The surface this nanobody covers is a largely helical patch, with an adjoining loop, on a carrier domain-containing protein from an unclassified Streptomyces. The sequence shown may be just one domain of that protein. All structures and outcomes here are computed, and none is measured.

Target sequence: MTAAVRTTLDTVRTLIKGSLEHPALLDRLGDEEDFARAGIGSGELIRIALSLEDELGRPLQDEELLGLTSVRAVASLIGAEAN

Starting binder: QVQLQESGGGLVQAGGSLRLSCAASGRTFSISATGWFRQAPGKEREFVAAISKYGVMTKYVDSVKGRFTISRDNSKNTVYLEMNSLKPEDTAVYYCGAILRGQADRDGRTGYAYWGQGTQVTVSS

Computed backbone of the complex, before any changes:
């Protein structure tokens, strides 16, 4: 794993934690693990999506919303837009 | 309510460097993006650069690309504009502004709800 990839994943975790009621629960979740395993509910997922829209400066497409399932999935979305 | 305070302006010779700071206080969680603008005497305020809250997206006006770098440190609620290779035409009052959450920033040039007081940058030849 390159330093740039780790930095992107850390940025994503910081963004997600800003939307969680209990941010520390994310610390036990691996990058590939489904958010549902951390107890992240639909209200928190909506807030994560809104934070991503703010970052990207655009609404998310339905496919992108359905794909917000893990830290790595969010990182992949951001990586495609950042370039 | 959000308060913004610029600092770091001054007098510098052409080719020199300055780093501007935009310190945010108050309800900083409500900020989704921060931008820098500048206004020279007799001209309209123009967009310089913007950065999203987590730094995923940055934008620059063409005239500063490669010379200016926008960055942020969220632990300090501060956005920076590092200005290198300064030219006399960069002389202006520099303002930072903030865009609030929930108003997705489509291009980073509009929608600013809060503004700082400005800091003067003067580049002599």
């Amino acid at each position: 794993m390159t330093a740039a990839v780790r930095t992107t994943l850390d940025t994503v975790r910081t963004l997600i934690k800003g939307s969680l009621e209990h941010p520390a629960l994310l610390d036990r979740l691996g990058d590939e693990e489904d958010f549902a395993r951390a107890g992240i509910g639909s209200g928190e997922l909506i807030r994560i999506a809104l934070s991503l829209e703010d970052e990207l400066g655009r609404p998310l497409q339905d496919e992108e919303l359905l794909g917000l399932t893990s830290v790595r999935a969010v990182a992949s979305l951001i990586g495609a837009e950042a370039n | 309510q959000v308060q913004l305070q610029e600092s770091g302006g001054g007098l510098v010779q052409a080719g020199g460097s300055l780093r501007l700071s935009c310190a945010a206080s108050g309800r900083t969680f409500s900020i989704s993006a921060t931008g820098w603008f500048r206004q020279a005497p007799g001209k309209e305020r123009e967009f310089v650069a913007a950065i999203s809250k987590y730094g995923v997206m940055t934008k620059y006006v063409d005239s500063v690309k490669g010379r200016f770098t926008i960055s942020r440190d969220n632990s300090k609620n501060t956005v920076y504009l590092e200005m290198n290779s300064l030219k006399p035409e960069d002389t202006a009052v520099y303002y930072c502004g903030a865009i609030l959450r929930g108003q997705a920033d489509r291009d980073g040039r509009t929608g600013y709800a809060y503004w700082g007081q400005g800091t003067q940058v003067t580049v002599s030849s």

Numbering is sequential along each chain, with no antibody scheme. At the start, the binder's CDR2 gathers around target Glu55, with hydrogen bonds from Ser52 and the backbones of Lys53, Tyr54 and Val56. Binder Ser32 in CDR1 and Gly102 in CDR3 meet target Asp54, while binder Ala104 rests on target Gly57. Each trial builds on the best design so far, the baseline.

Trial 1 is S52A+V56D, and in simulations this variant binds far less favorably than the baseline. Binder Ser52 normally hydrogen-bonds to target Glu55, and binder Val56 lies against target Glu55 and Ile78. The variant has no reliable pose, so the explanation is an inference: alanine removes the hydroxyl, while aspartate puts negative charge beside an acid and a hydrophobic side chain. Either could be responsible.

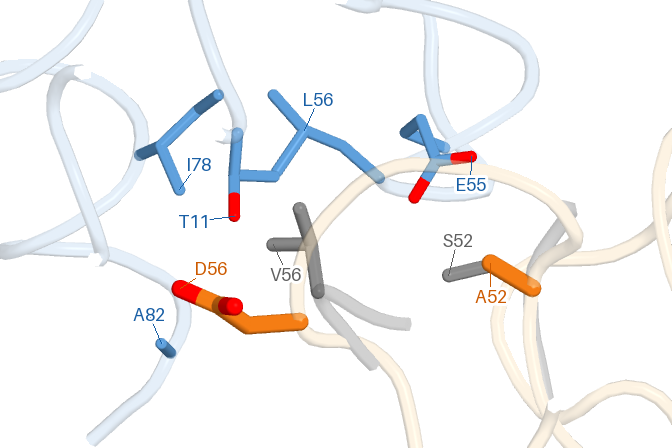
S52A+V56D overlaid on the earlier pose, with old side chains gray, new ones orange, and target residues including Glu55 and Ile78 blue. Throughout, dashed lines are the polar contacts of just the one model drawn; the text counts only contacts that most of the models share.

Trial 2 tries G55E+V56W, and the model reports severely impaired binding. Binder Gly55 only grazes target Glu55, so a glutamate there could bring like charges together. Tryptophan may also be too large for the valine's place beside target Ile78. No dependable pose emerges to check either idea.

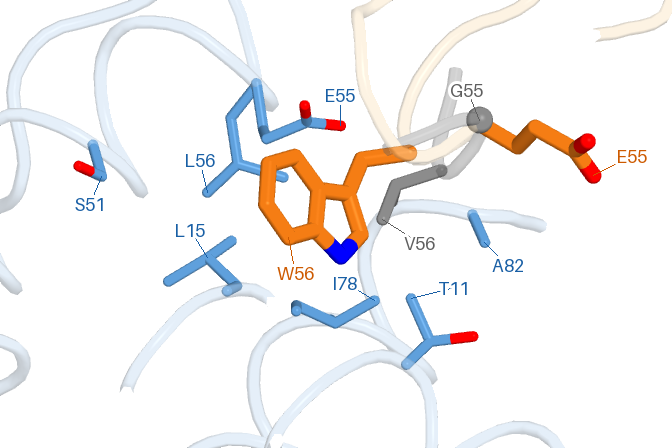
G55E+V56W overlaid on the earlier pose, near target Glu55, Leu56 and Ile78.

Trial 3, Y54R+D105E, amounts to a large predicted setback. In the baseline, binder Tyr54 sits against target Thr14, Leu15 and Glu55, whereas binder Asp105 hardly reaches target Gly57. Arginine might look attractive near a glutamate, but it probably covers the threonine and leucine less well than a ring does. The pose is uncertain, and D105E may contribute.

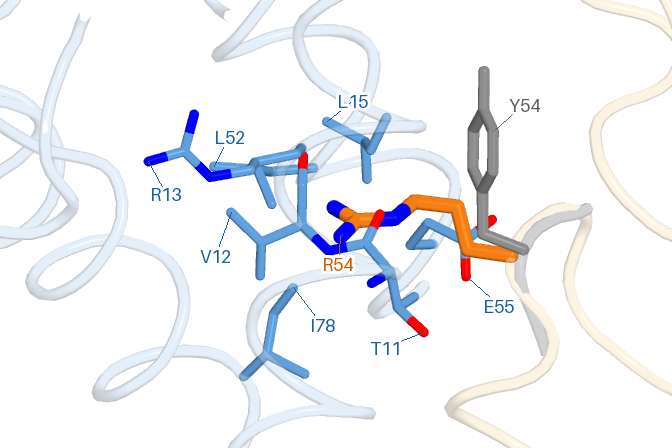
Y54R overlaid on the earlier pose, near target Thr11, Leu15 and Glu55.

Trial 4 gives the binder A104P+A113D, and the expected result is a loss of binding. Unlike alanine, which touches target Gly57, Pro104 makes no lasting contact, and binder position 113 makes none before or after. The pose shifts: binder Gln103 gains a hydrogen bond to the backbone of target Asp54, but binder Ser32 and Gly102 lose their hold on that residue. Proline may bend CDR3 unfavorably.

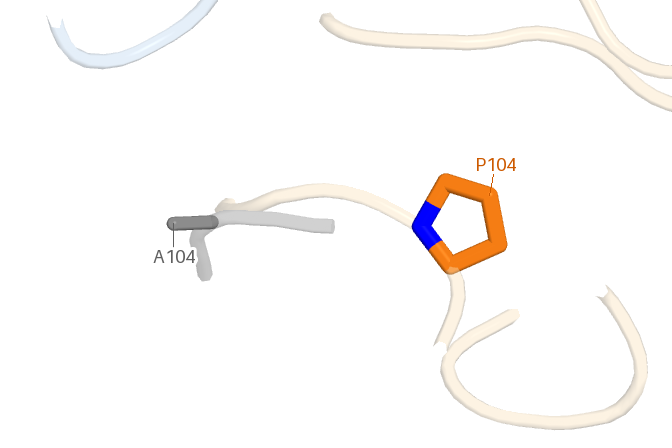
A104P with the old binder overlaid on the new pose and no target residue near enough to draw.

Trial 5 makes Y54V+G102N, which binds much less favorably in the modelled complex. Valine is probably too short to replace the tyrosine against target Thr14 and Leu15. Binder Gly102 bonds to target Asp54 through its backbone, and adding a side chain might disturb that geometry. The variant cannot be placed with confidence.

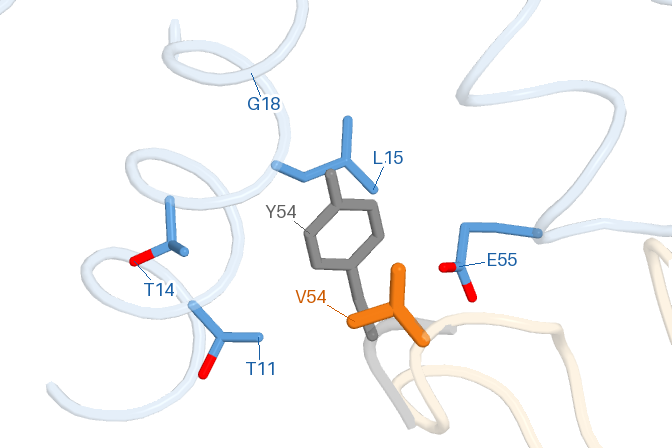
Y54V beside target Thr14, Leu15 and Glu55.

For trial 6, Y54W+M57K, the model's verdict is greatly impaired binding. Binder Trp54 keeps the tyrosine's contacts, including the backbone hydrogen bond to target Glu55. Binder Met57 only brushes target Glu55, Leu56, Glu81 and Ala82, and its lysine replacement settles against Leu56. These contacts do not explain so large a drop.

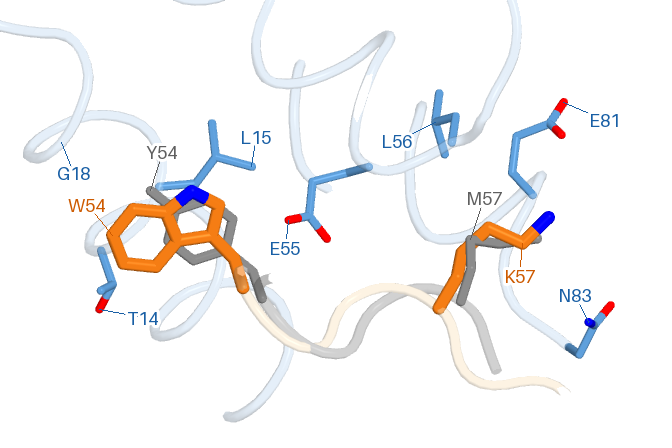
Y54W+M57K with target Thr14, Leu15, Glu55, Leu56 and Glu81.

Trial 7, Y54F+G102A, comes out as a major computed setback. The changes are small: a hydroxyl leaves the ring beside target Thr14 and Leu15, and a methyl joins the residue bonded to target Asp54. Even so, no convincing pose remains, which suggests that the hydroxyl, the glycine or both matter.

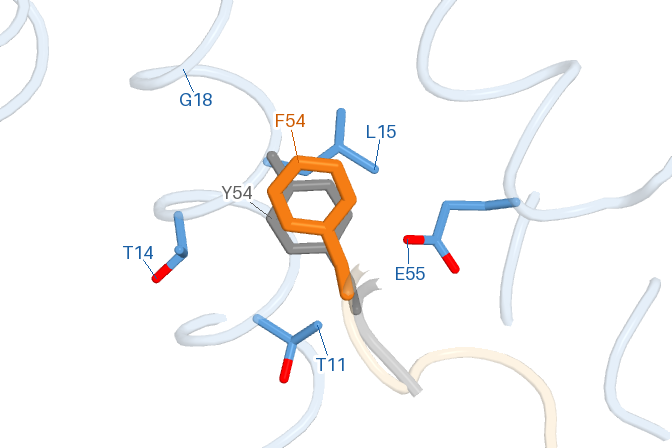
Y54F near target Thr11, Thr14, Leu15 and Glu55.

With Y54L+A104V in trial 8, the binder is predicted to lose binding strength. Binder Leu54 retains target Leu15 and Glu55 but trades Thr14 for Thr11. Binder Val104 contacts target Glu53, Arg58 and Pro59 in place of Gly57, whose backbone now bonds to that of binder Arg106. The new CDR3 contacts may fail to make up for the missing ring.

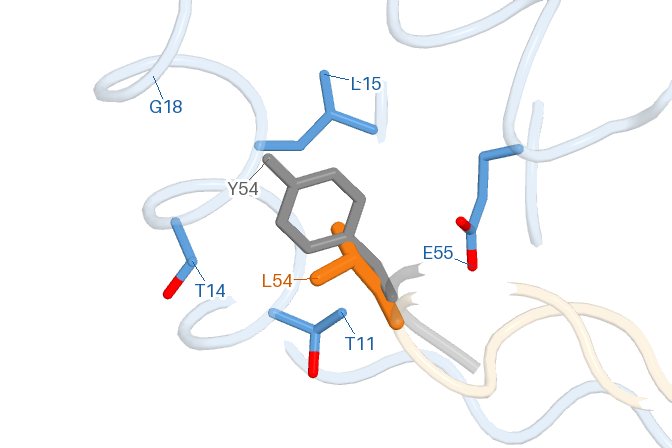
Y54L among target Thr11, Thr14, Leu15 and Glu55.

Trial 9 introduces S32I+G102H, and simulated binding is far less favorable than the baseline's. Both original residues are small and touch target Asp54. Larger ones could crowd that aspartate, though there is no trustworthy pose to confirm it.

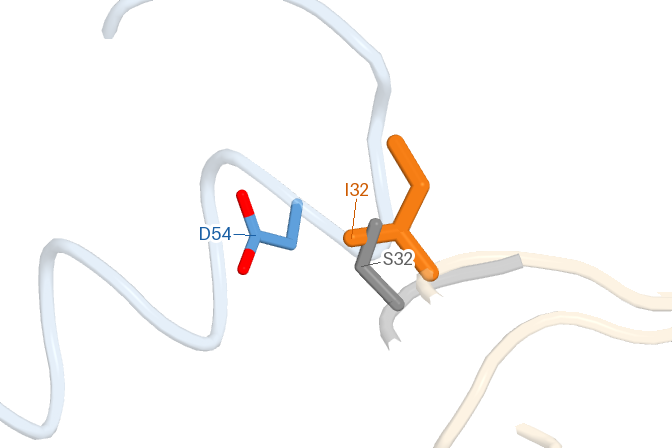
S32I next to target Asp54.

Trial 10 is V56I+G108F, for which the model gives greatly improved binding. Binder Ile56 keeps the valine's contacts with target Glu55 and Ile78 and also reaches Thr11. Binder Gly108 has no stable contact, but Phe108 lies against target Leu56 and Gly57. Both substitutions plausibly bury more nonpolar surface while sparing the existing hydrogen bonds. The pair becomes part of the baseline.

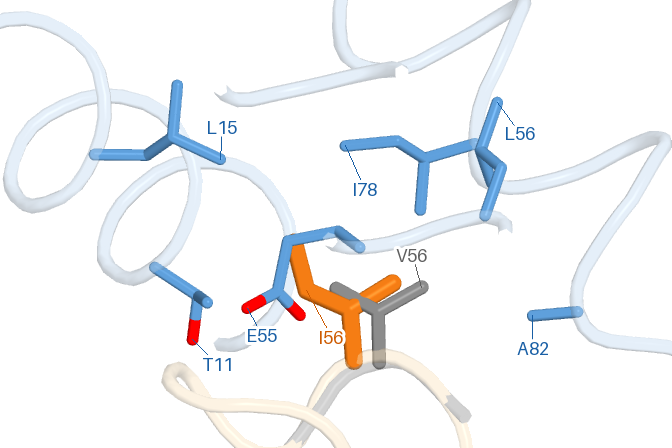
V56I with target Thr11, Glu55 and Ile78.

Trial 11, Y54R+R106T+F108W, is a large predicted setback. It alters the binder's ring on target Thr14 and Leu15, the residue whose backbone bonds to target Gly57, and the new ring on target Leu56. With no reliable pose, the blame cannot be divided, although Y54R also appears in trial 3.

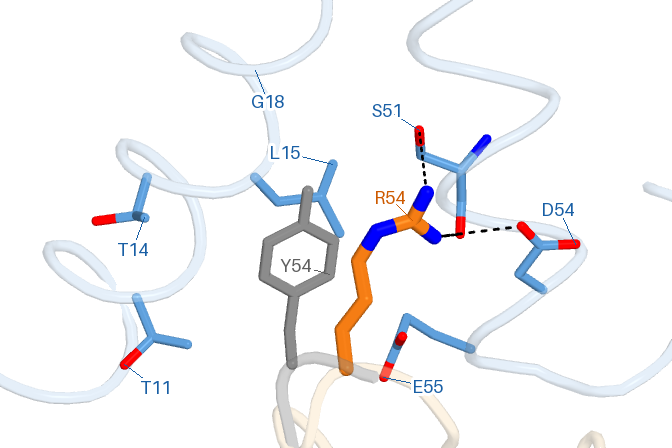
Y54R near target Thr14, Leu15, Asp54 and Glu55.

Were the binder to adopt trial 12's M57F+G102H+A104Y, the expected result would be a steep loss of binding. Binder Phe57 adds target Glu55 and Ile78 to the methionine's current contacts with Leu56, Glu81 and Ala82. Binder His102 keeps the backbone bond to target Asp54 and touches Leu50. Binder Tyr104 keeps target Gly57 and Arg58, reaches Pro59 and hydrogen-bonds to Glu53. These richer contacts do not account for the result, though three bulky replacements might strain the loops.

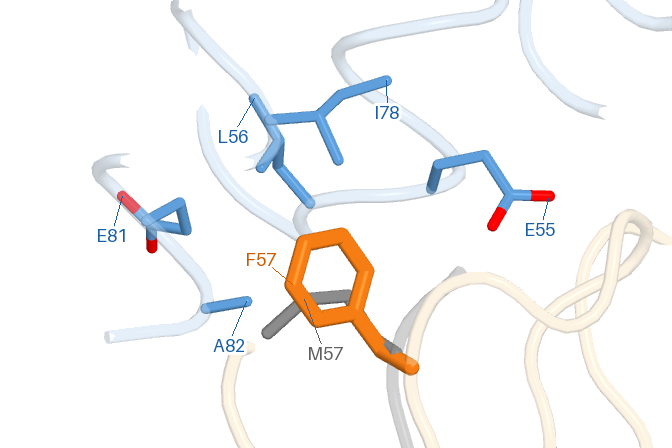
M57F beside target Glu55, Leu56, Ile78, Glu81 and Ala82.

Trial 13 tests G55S+I56V, which in simulations binds about as favorably as the baseline. Binder Ser55, like glycine, only skims target Glu55. Binder Val56 gives up target Thr11, and binder Phe108 loses target Gly57. This hints that Phe108 supplies much of trial 10's gain, unless the serine is compensating. Neither substitution is kept.

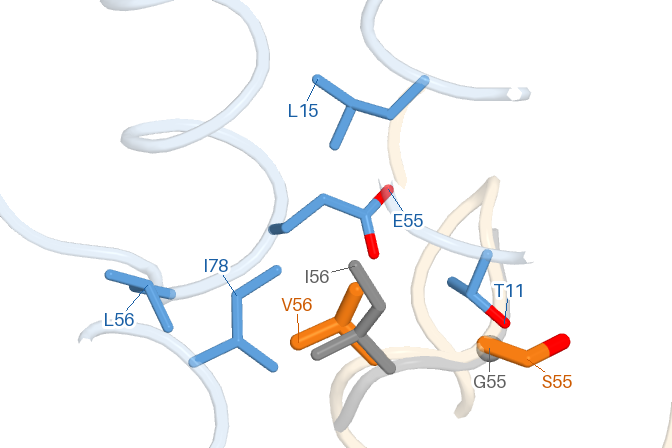
G55S+I56V with target Thr11, Glu55 and Ile78.

For trial 14, F29S+A104H, the model returns improved binding. Binder His104 keeps the alanine's contacts with target Gly57 and Arg58, adds Glu53 and hydrogen-bonds to Asp54. Binder Arg101 also gains a hydrogen bond to target Ser51. A polar ring seems well suited to this acidic edge. Binder position 29 makes no lasting contact either way, but an indirect effect is possible. Both substitutions carry forward.

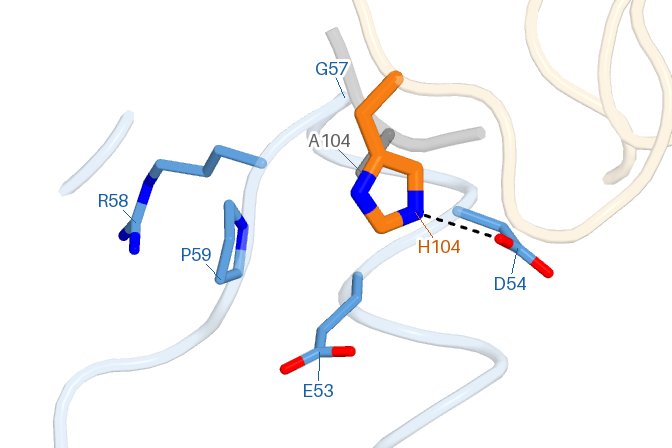
A104H among target Glu53, Asp54, Gly57, Arg58 and Pro59.

Trial 15, M57T+T58I+Q103R, sums up as a computed improvement. Where binder Met57 leans on target Leu56, Thr57 hydrogen-bonds to the backbone of target Glu55, a job that suits a short side chain with a hydroxyl. Binder positions 58 and 103 have no persistent contact before or after, and binder Asp105 loses a backbone bond to target Gly57. The threonine is a plausible cause but is not tested alone. All three enter the baseline.

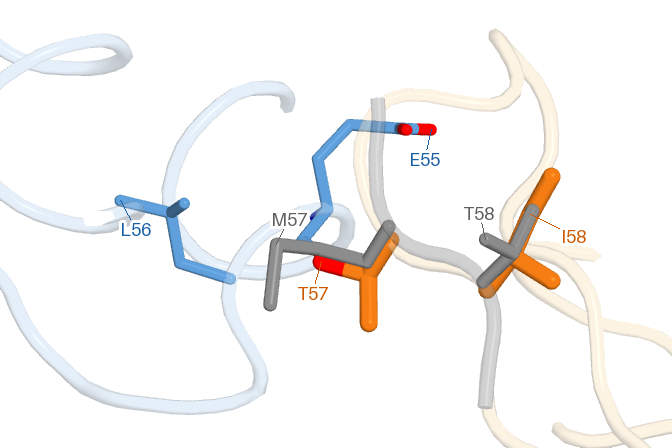
M57T+T58I near target Glu55 and Leu56.

In trial 16 the binder takes on S32E+R101Y, and the predicted result is a large loss of binding. Binder Glu32 still touches target Asp54 but now brings a like charge close to it. Binder Tyr101 loses the arginine's salt bridge to Asp54 and hydrogen bond to target Ser51. Binder Gly102 also loses its bond to Asp54, while binder His104 switches to that residue's backbone and leaves target Glu53. Replacing positive charge with negative around this aspartate probably unsettles the whole network.

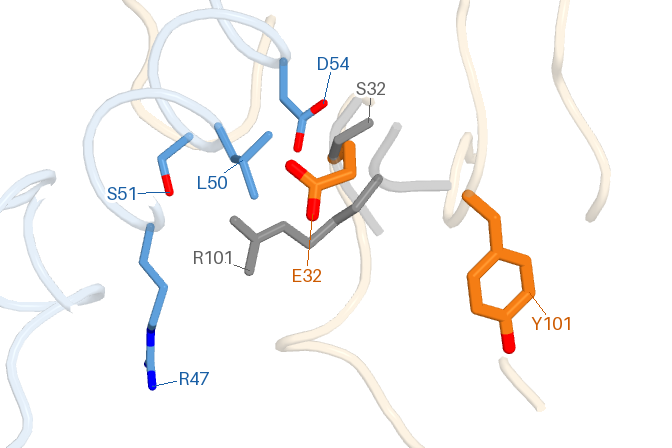
S32E+R101Y with target Arg47, Leu50, Ser51 and Asp54.

The best design overall comes from trial 15 and carries F29S+V56I+M57T+T58I+Q103R+A104H+G108F. It is predicted to bind far better than the start, with a confidently modelled interface.

Final binder: QVQLQESGGGLVQAGGSLRLSCAASGRTSSISATGWFRQAPGKEREFVAAISKYGITIKYVDSVKGRFTISRDNSKNTVYLEMNSLKPEDTAVYYCGAILRGRHDRDFRTGYAYWGQGTQVTVSS

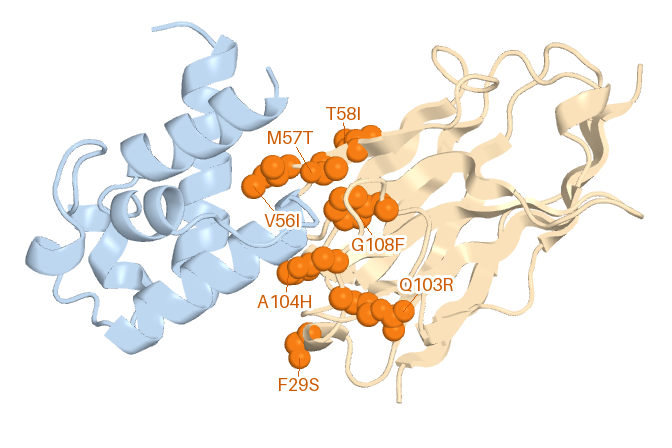
The whole final complex, with the target pale blue, the binder pale orange and side chains that differ from the start as orange spheres.

The predictions favor a binder organized around target Asp54 and Glu55. For Glu55, that means hydroxyls at binder Ser52 and Thr57, plus the backbone bonds of CDR2. For Asp54, it means small residues at binder Ser32 and Gly102, positive charge at Arg101 and a hydrogen-bonding ring at His104. Around this polar core they favor packing: binder Tyr54 on target Thr14 and Leu15, isoleucine or valine at binder position 56 against target Ile78, and binder Phe108 on target Leu56. Binder Arg106 adds a backbone bond to target Gly57 and a salt bridge to target Glu81, despite lying near the like-charged target Arg58.

The predictions argue against placing acids beside the target's Asp54 and Glu55, putting proline at binder position 104, or adding several bulky residues together. Every variant that replaces binder Tyr54 or Gly102 also fares worse, though always with other substitutions present, so keeping those two is an inference from a consistent pattern.